# Designing a minibinder against FagA

The target is the FagA protein from Pseudomonadaceae.

Target sequence: MDAWRVSRITLELLLDTACDPALPWHWRSLCLDRAYRPLRVMQQQALDPARQRSLTMLLNRLATLRLEPSLSFTESAKGHPYE

Starting binder: SEEAQREALKRIIRELKGILQEAISELQKELESGEAENPAAVEGLYNLIEEVEELIKEFEAAAAQ

All structures here are computed rather than measured, so every effect on binding is a prediction.

## Around target V6 and V41

Q: Round 1 swaps I to V at position 19, in the binder's first helix, where the isoleucine rests against target I9. How does the shorter side chain fare?

A: Computed binding goes down, and the starting design remains the current lead. Valine only grazes target V6, I9 and T10, probably lacking the reach to pack firmly.

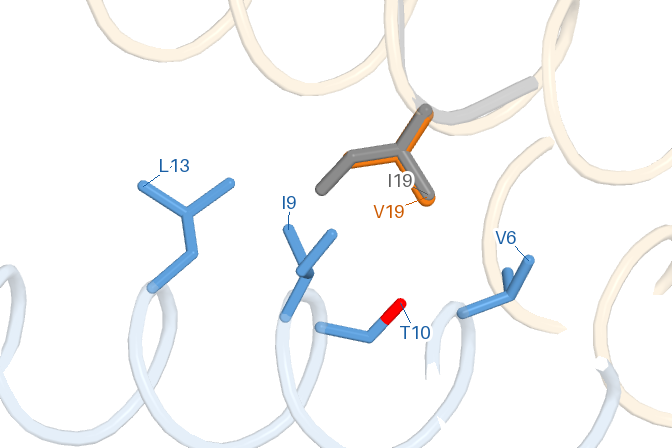
I to V at position 19 near target V6, I9, T10 and L13, with the old side chain gray, the new one orange and target residues blue. In every panel, a dashed line is a polar contact in that particular model; the text counts only contacts that most of the models share.

Q: Binder L45, in the second helix, lies against target A3 and V6. What follows from L to A at position 45?

A: The variant is inferior by the score. Alanine hardly reaches A3, V6 or S7, and the binder shifts, rearranging its first helix's contacts. Leucine's bulk likely helps seat it.

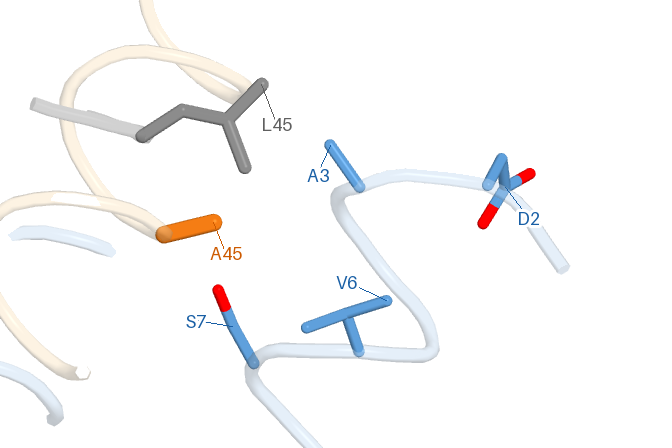
L to A at position 45, with target D2, A3, V6 and S7.

Q: Binder N47, also in the second helix, touches target R37. What does N to I at position 47 do?

A: Computed binding goes up, and this becomes the current lead. Isoleucine keeps R37 and adds target V41. A nonpolar side chain plausibly suits that valine and the carbon stem of the arginine.

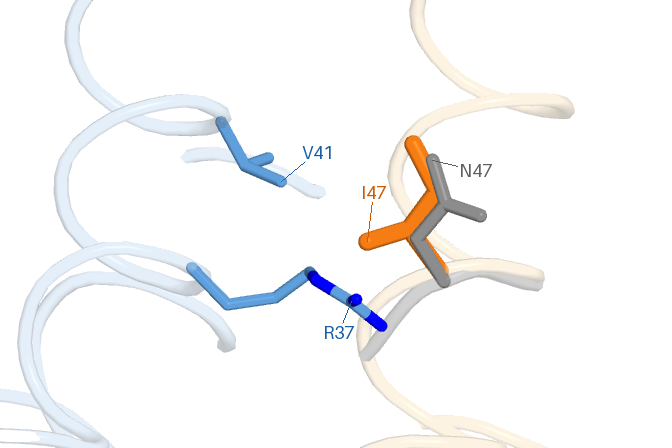
N to I at position 47, beside target R37 and V41.

Q: Next door, binder L48 nestles among target V6, S7, P38 and V41. What happens with L to N at position 48?

A: Computed binding goes down. Asparagine still touches V6 and hydrogen-bonds to S7 and the backbone of target A3, but loses P38 and V41. The polar bonds apparently cannot replace that hydrophobic packing.

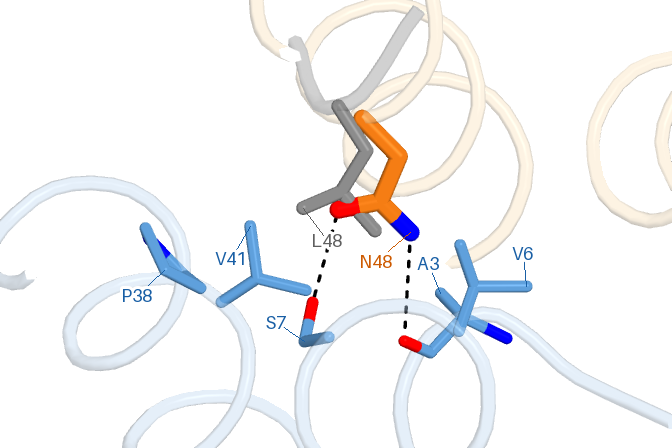
L to N at position 48, among target A3, V6, S7, P38 and V41.

## Around target R34

Q: Binder E51, in the second helix, lies along target R34 and R37 and forms salt bridges with both. How does E to Y at position 51 compare?

A: It is far inferior by the score. Tyrosine contacts R34, R37 and P38 and hydrogen-bonds to the R34 backbone, but the salt bridges vanish, and binder I47 loses target V41. This positive patch seems to need a negative partner.

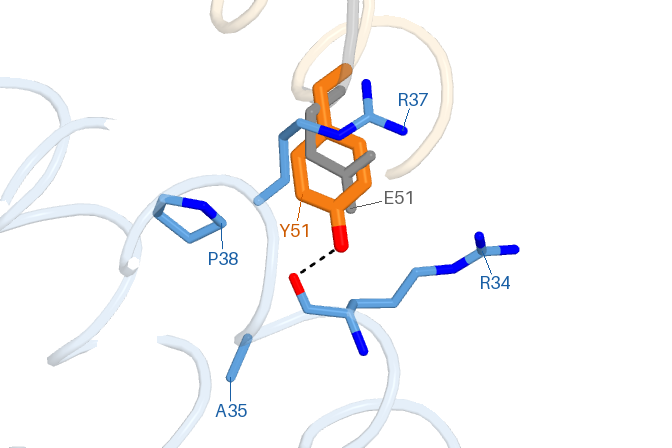
E to Y at position 51, with target R34, A35, R37 and P38.

Q: Farther along, binder E58 only brushes target W27, L30 and R34. What comes of E to R at position 58?

A: Computed binding goes up, so the swap joins I47 in the current lead. Arginine lies against L30, despite bringing a like charge near R34. Binder I12 also gains target L23 and binder I19 gains V6 and T10, while other contacts disappear, including the salt bridge from binder E22 to target R5. The added packing may outweigh these costs.

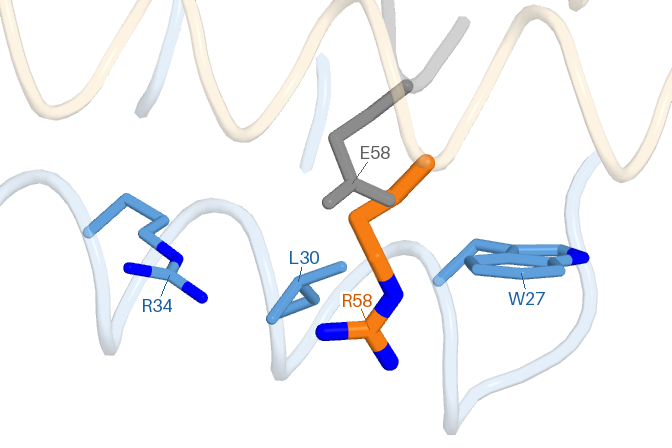
E to R at position 58, near target W27, L30 and R34.

## Off the contact face

Q: Binder I13, in the first helix, has no lasting contact with the target. What is the effect of I to T at position 13?

A: Computed binding is about unchanged, and the swap is not kept. Threonine makes no lasting contact either, which probably explains the tolerance.

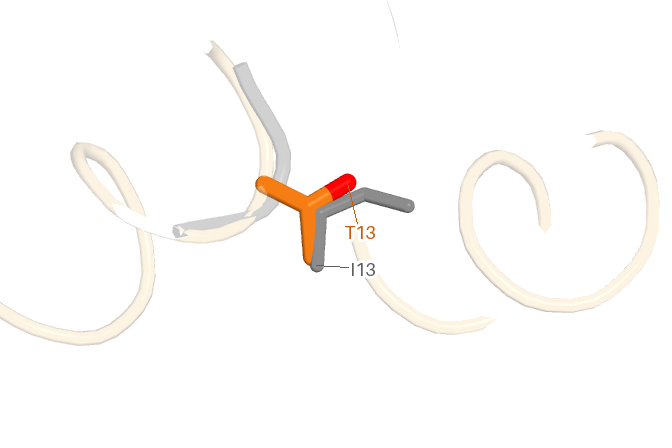
I to T at position 13, with no target residue close enough to draw.

## Around target W27 and C31

Q: In the second helix, binder L55 fits against target L30, C31 and R34. Round 8 tries L to F at position 55. What is the outcome?

A: Computed binding goes down sharply. Phenylalanine retains those partners and adds W27, while binder F59 loses target C31. The ring may crowd its neighbor, though the contacts alone hardly explain so large a drop.

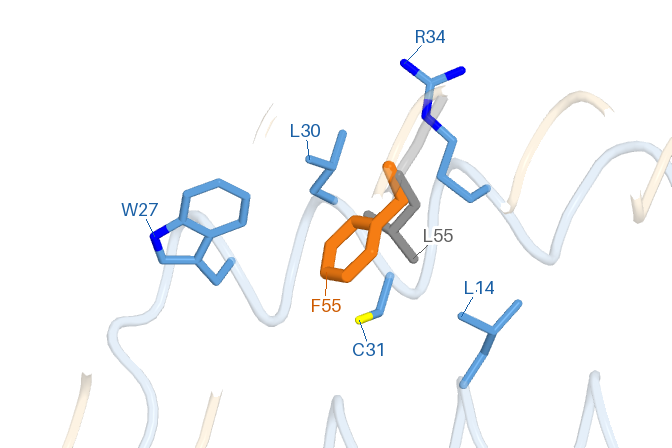
L to F at position 55, among target L14, W27, L30, C31 and R34.

Q: Binder F59 itself sits against target W27 and C31. How does F to K at position 59 turn out?

A: By the score, it is much inferior. Lysine keeps W27 but loses C31. A flexible, charged side chain is presumably a poor substitute for a ring on this nonpolar surface.

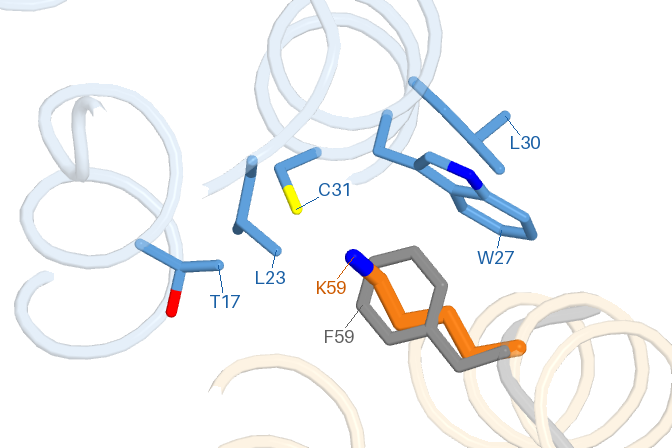
F to K at position 59, with target T17, L23, W27, L30 and C31.

Q: Starting again from the phenylalanine on W27 and C31, what about F to V at position 59?

A: Computed binding goes down, though less steeply than with lysine. Valine likewise keeps W27 and misses C31. Together, the swaps suggest that both size and nonpolar character matter here.

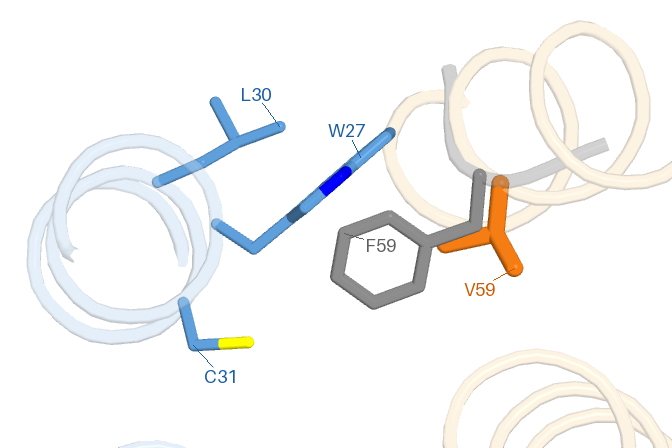
F to V at position 59, near target W27, L30 and C31.

## Around target A3 and D20

Q: Binder E30, late in the first helix, touches target A3. What does E to R at position 30 bring?

A: The design is inferior by the score. Arginine leaves A3 and merely skims target D2. Binder I12 and I19 also lose some contacts, although L48 gains others, so the cost may come from altered seating.

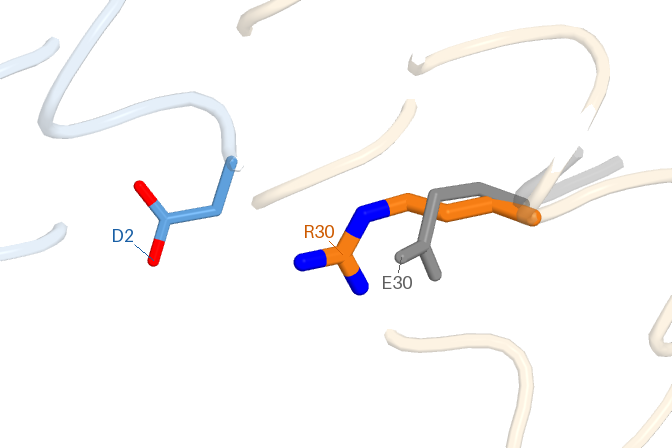
E to R at position 30 near target D2, with the old binder laid onto the new pose.

Q: With the glutamate back against A3, how does E to K at position 30 compare?

A: Computed binding holds about level, and the current lead stays. Lysine preserves the A3 contact, so positive charge alone is unlikely to explain the arginine result. Staying against A3 may matter more.

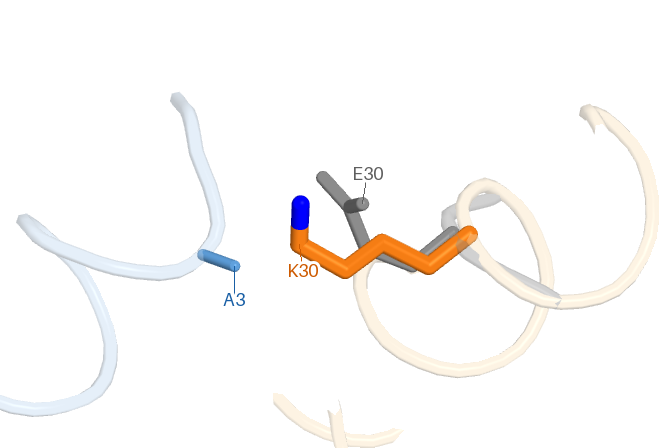
E to K at position 30, beside target A3.

Q: Earlier in that helix, binder R11 forms a salt bridge with target D20. What follows from R to S at position 11?

A: Computed binding goes down. Serine, short and uncharged, makes no lasting target contact, and the missing salt bridge is the likely cause.

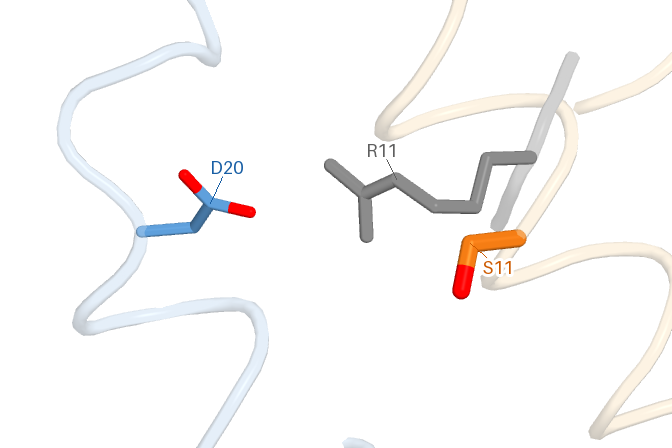
R to S at position 11, with target D20.

Q: Round 14 replaces the same partner of D20, using R to H at position 11. How does histidine fare?

A: It too is inferior by the score. Shorter than arginine and mostly neutral, histidine finds no steady partner. Both results point to a need for a long, positive side chain.

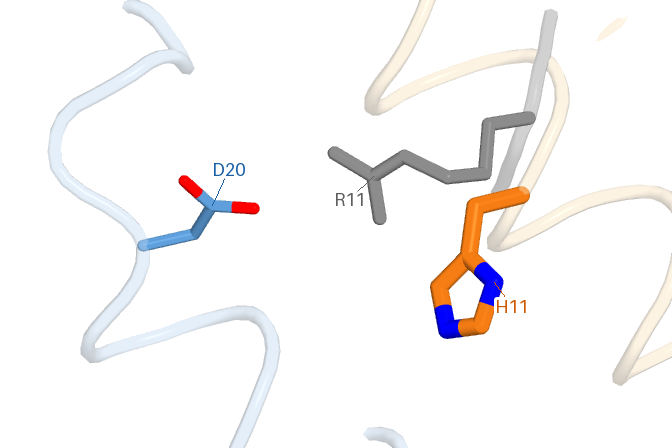
R to H at position 11, with target D20.

Q: Binder A41, early in the second helix, makes no steady target contact. What happens with A to Y at position 41?

A: Computed binding goes down. Tyrosine reaches target A3 and Q45 and hydrogen-bonds to the A3 backbone, but binder I12 loses target L23, and binder I19 loses V6 and T10. The bulky ring may nudge the first helix out of place.

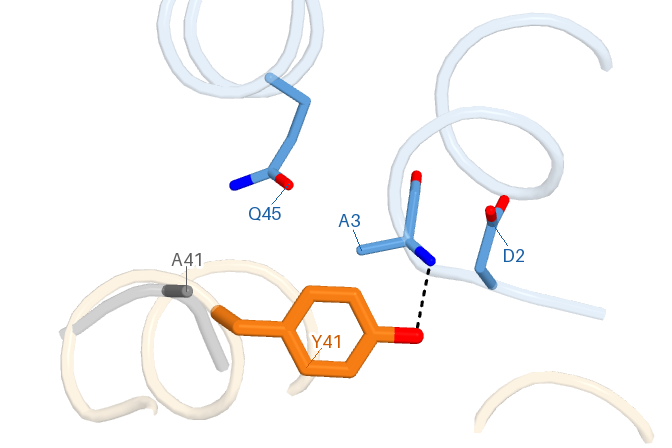
A to Y at position 41 near target D2, A3 and Q45, with the old binder laid onto the new pose.

Q: In the first helix, binder I12 rests on target T17 and L23. What does I to N at position 12 do?

A: The two designs are about even by the score, and the swap is not kept. Asparagine gives up L23 but stays against T17 and hydrogen-bonds to it and to target D20. These bonds may offset the lost packing.

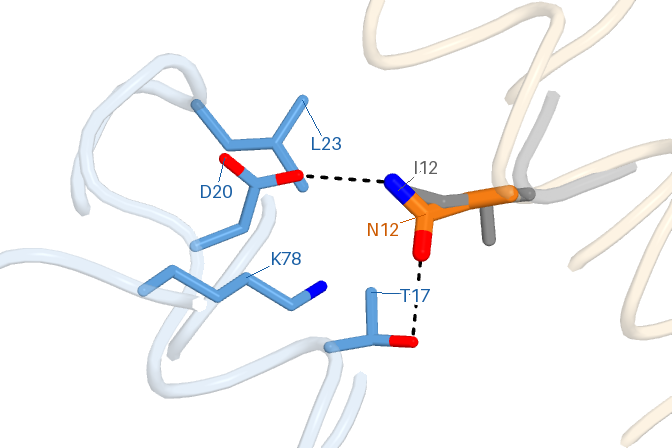
I to N at position 12, with target T17, D20, L23 and K78.

## The whole interface

The best design carries N to I at position 47 and E to R at position 58. It is far superior to the start by the score, and its interface is predicted with confidence.

Final binder: SEEAQREALKRIIRELKGILQEAISELQKELESGEAENPAAVEGLYILIEEVEELIKRFEAAAAQ

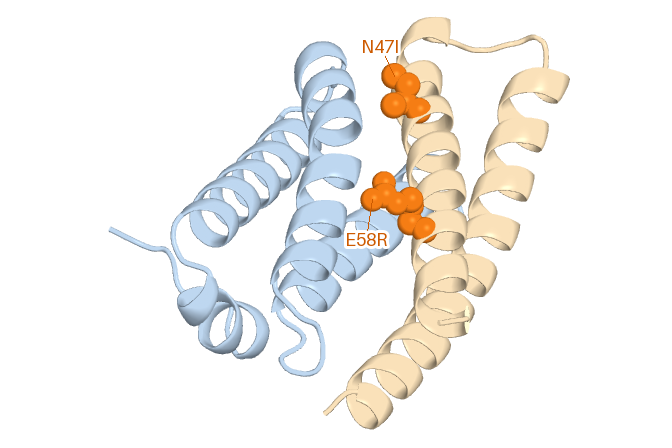
The final complex, with the target pale blue, the binder pale orange and the side chains that differ from the start as orange spheres.

The predictions favor well-fitted hydrophobic side chains at the core: binder I19 against target V6, I9 and T10; L45 against A3 and V6; I47 against R37, P38 and V41; L48 against S7, T10, L11 and P38; L55 against L30, C31 and R34; and F59 against W27 and C31.

They also favor a negative binder E51 facing target R34 and R37, a long, positive binder R11 facing target D20, and a binder R58 that reaches target L30. Binder position 12 tolerates asparagine, 13 threonine and 30 lysine.

In these models, the changes to avoid are smaller side chains at binder positions 19, 45 and 59, polar ones at 48 and 59, aromatic rings at 41 and 55, arginine at 30, and loss of the charge at 11 or 51.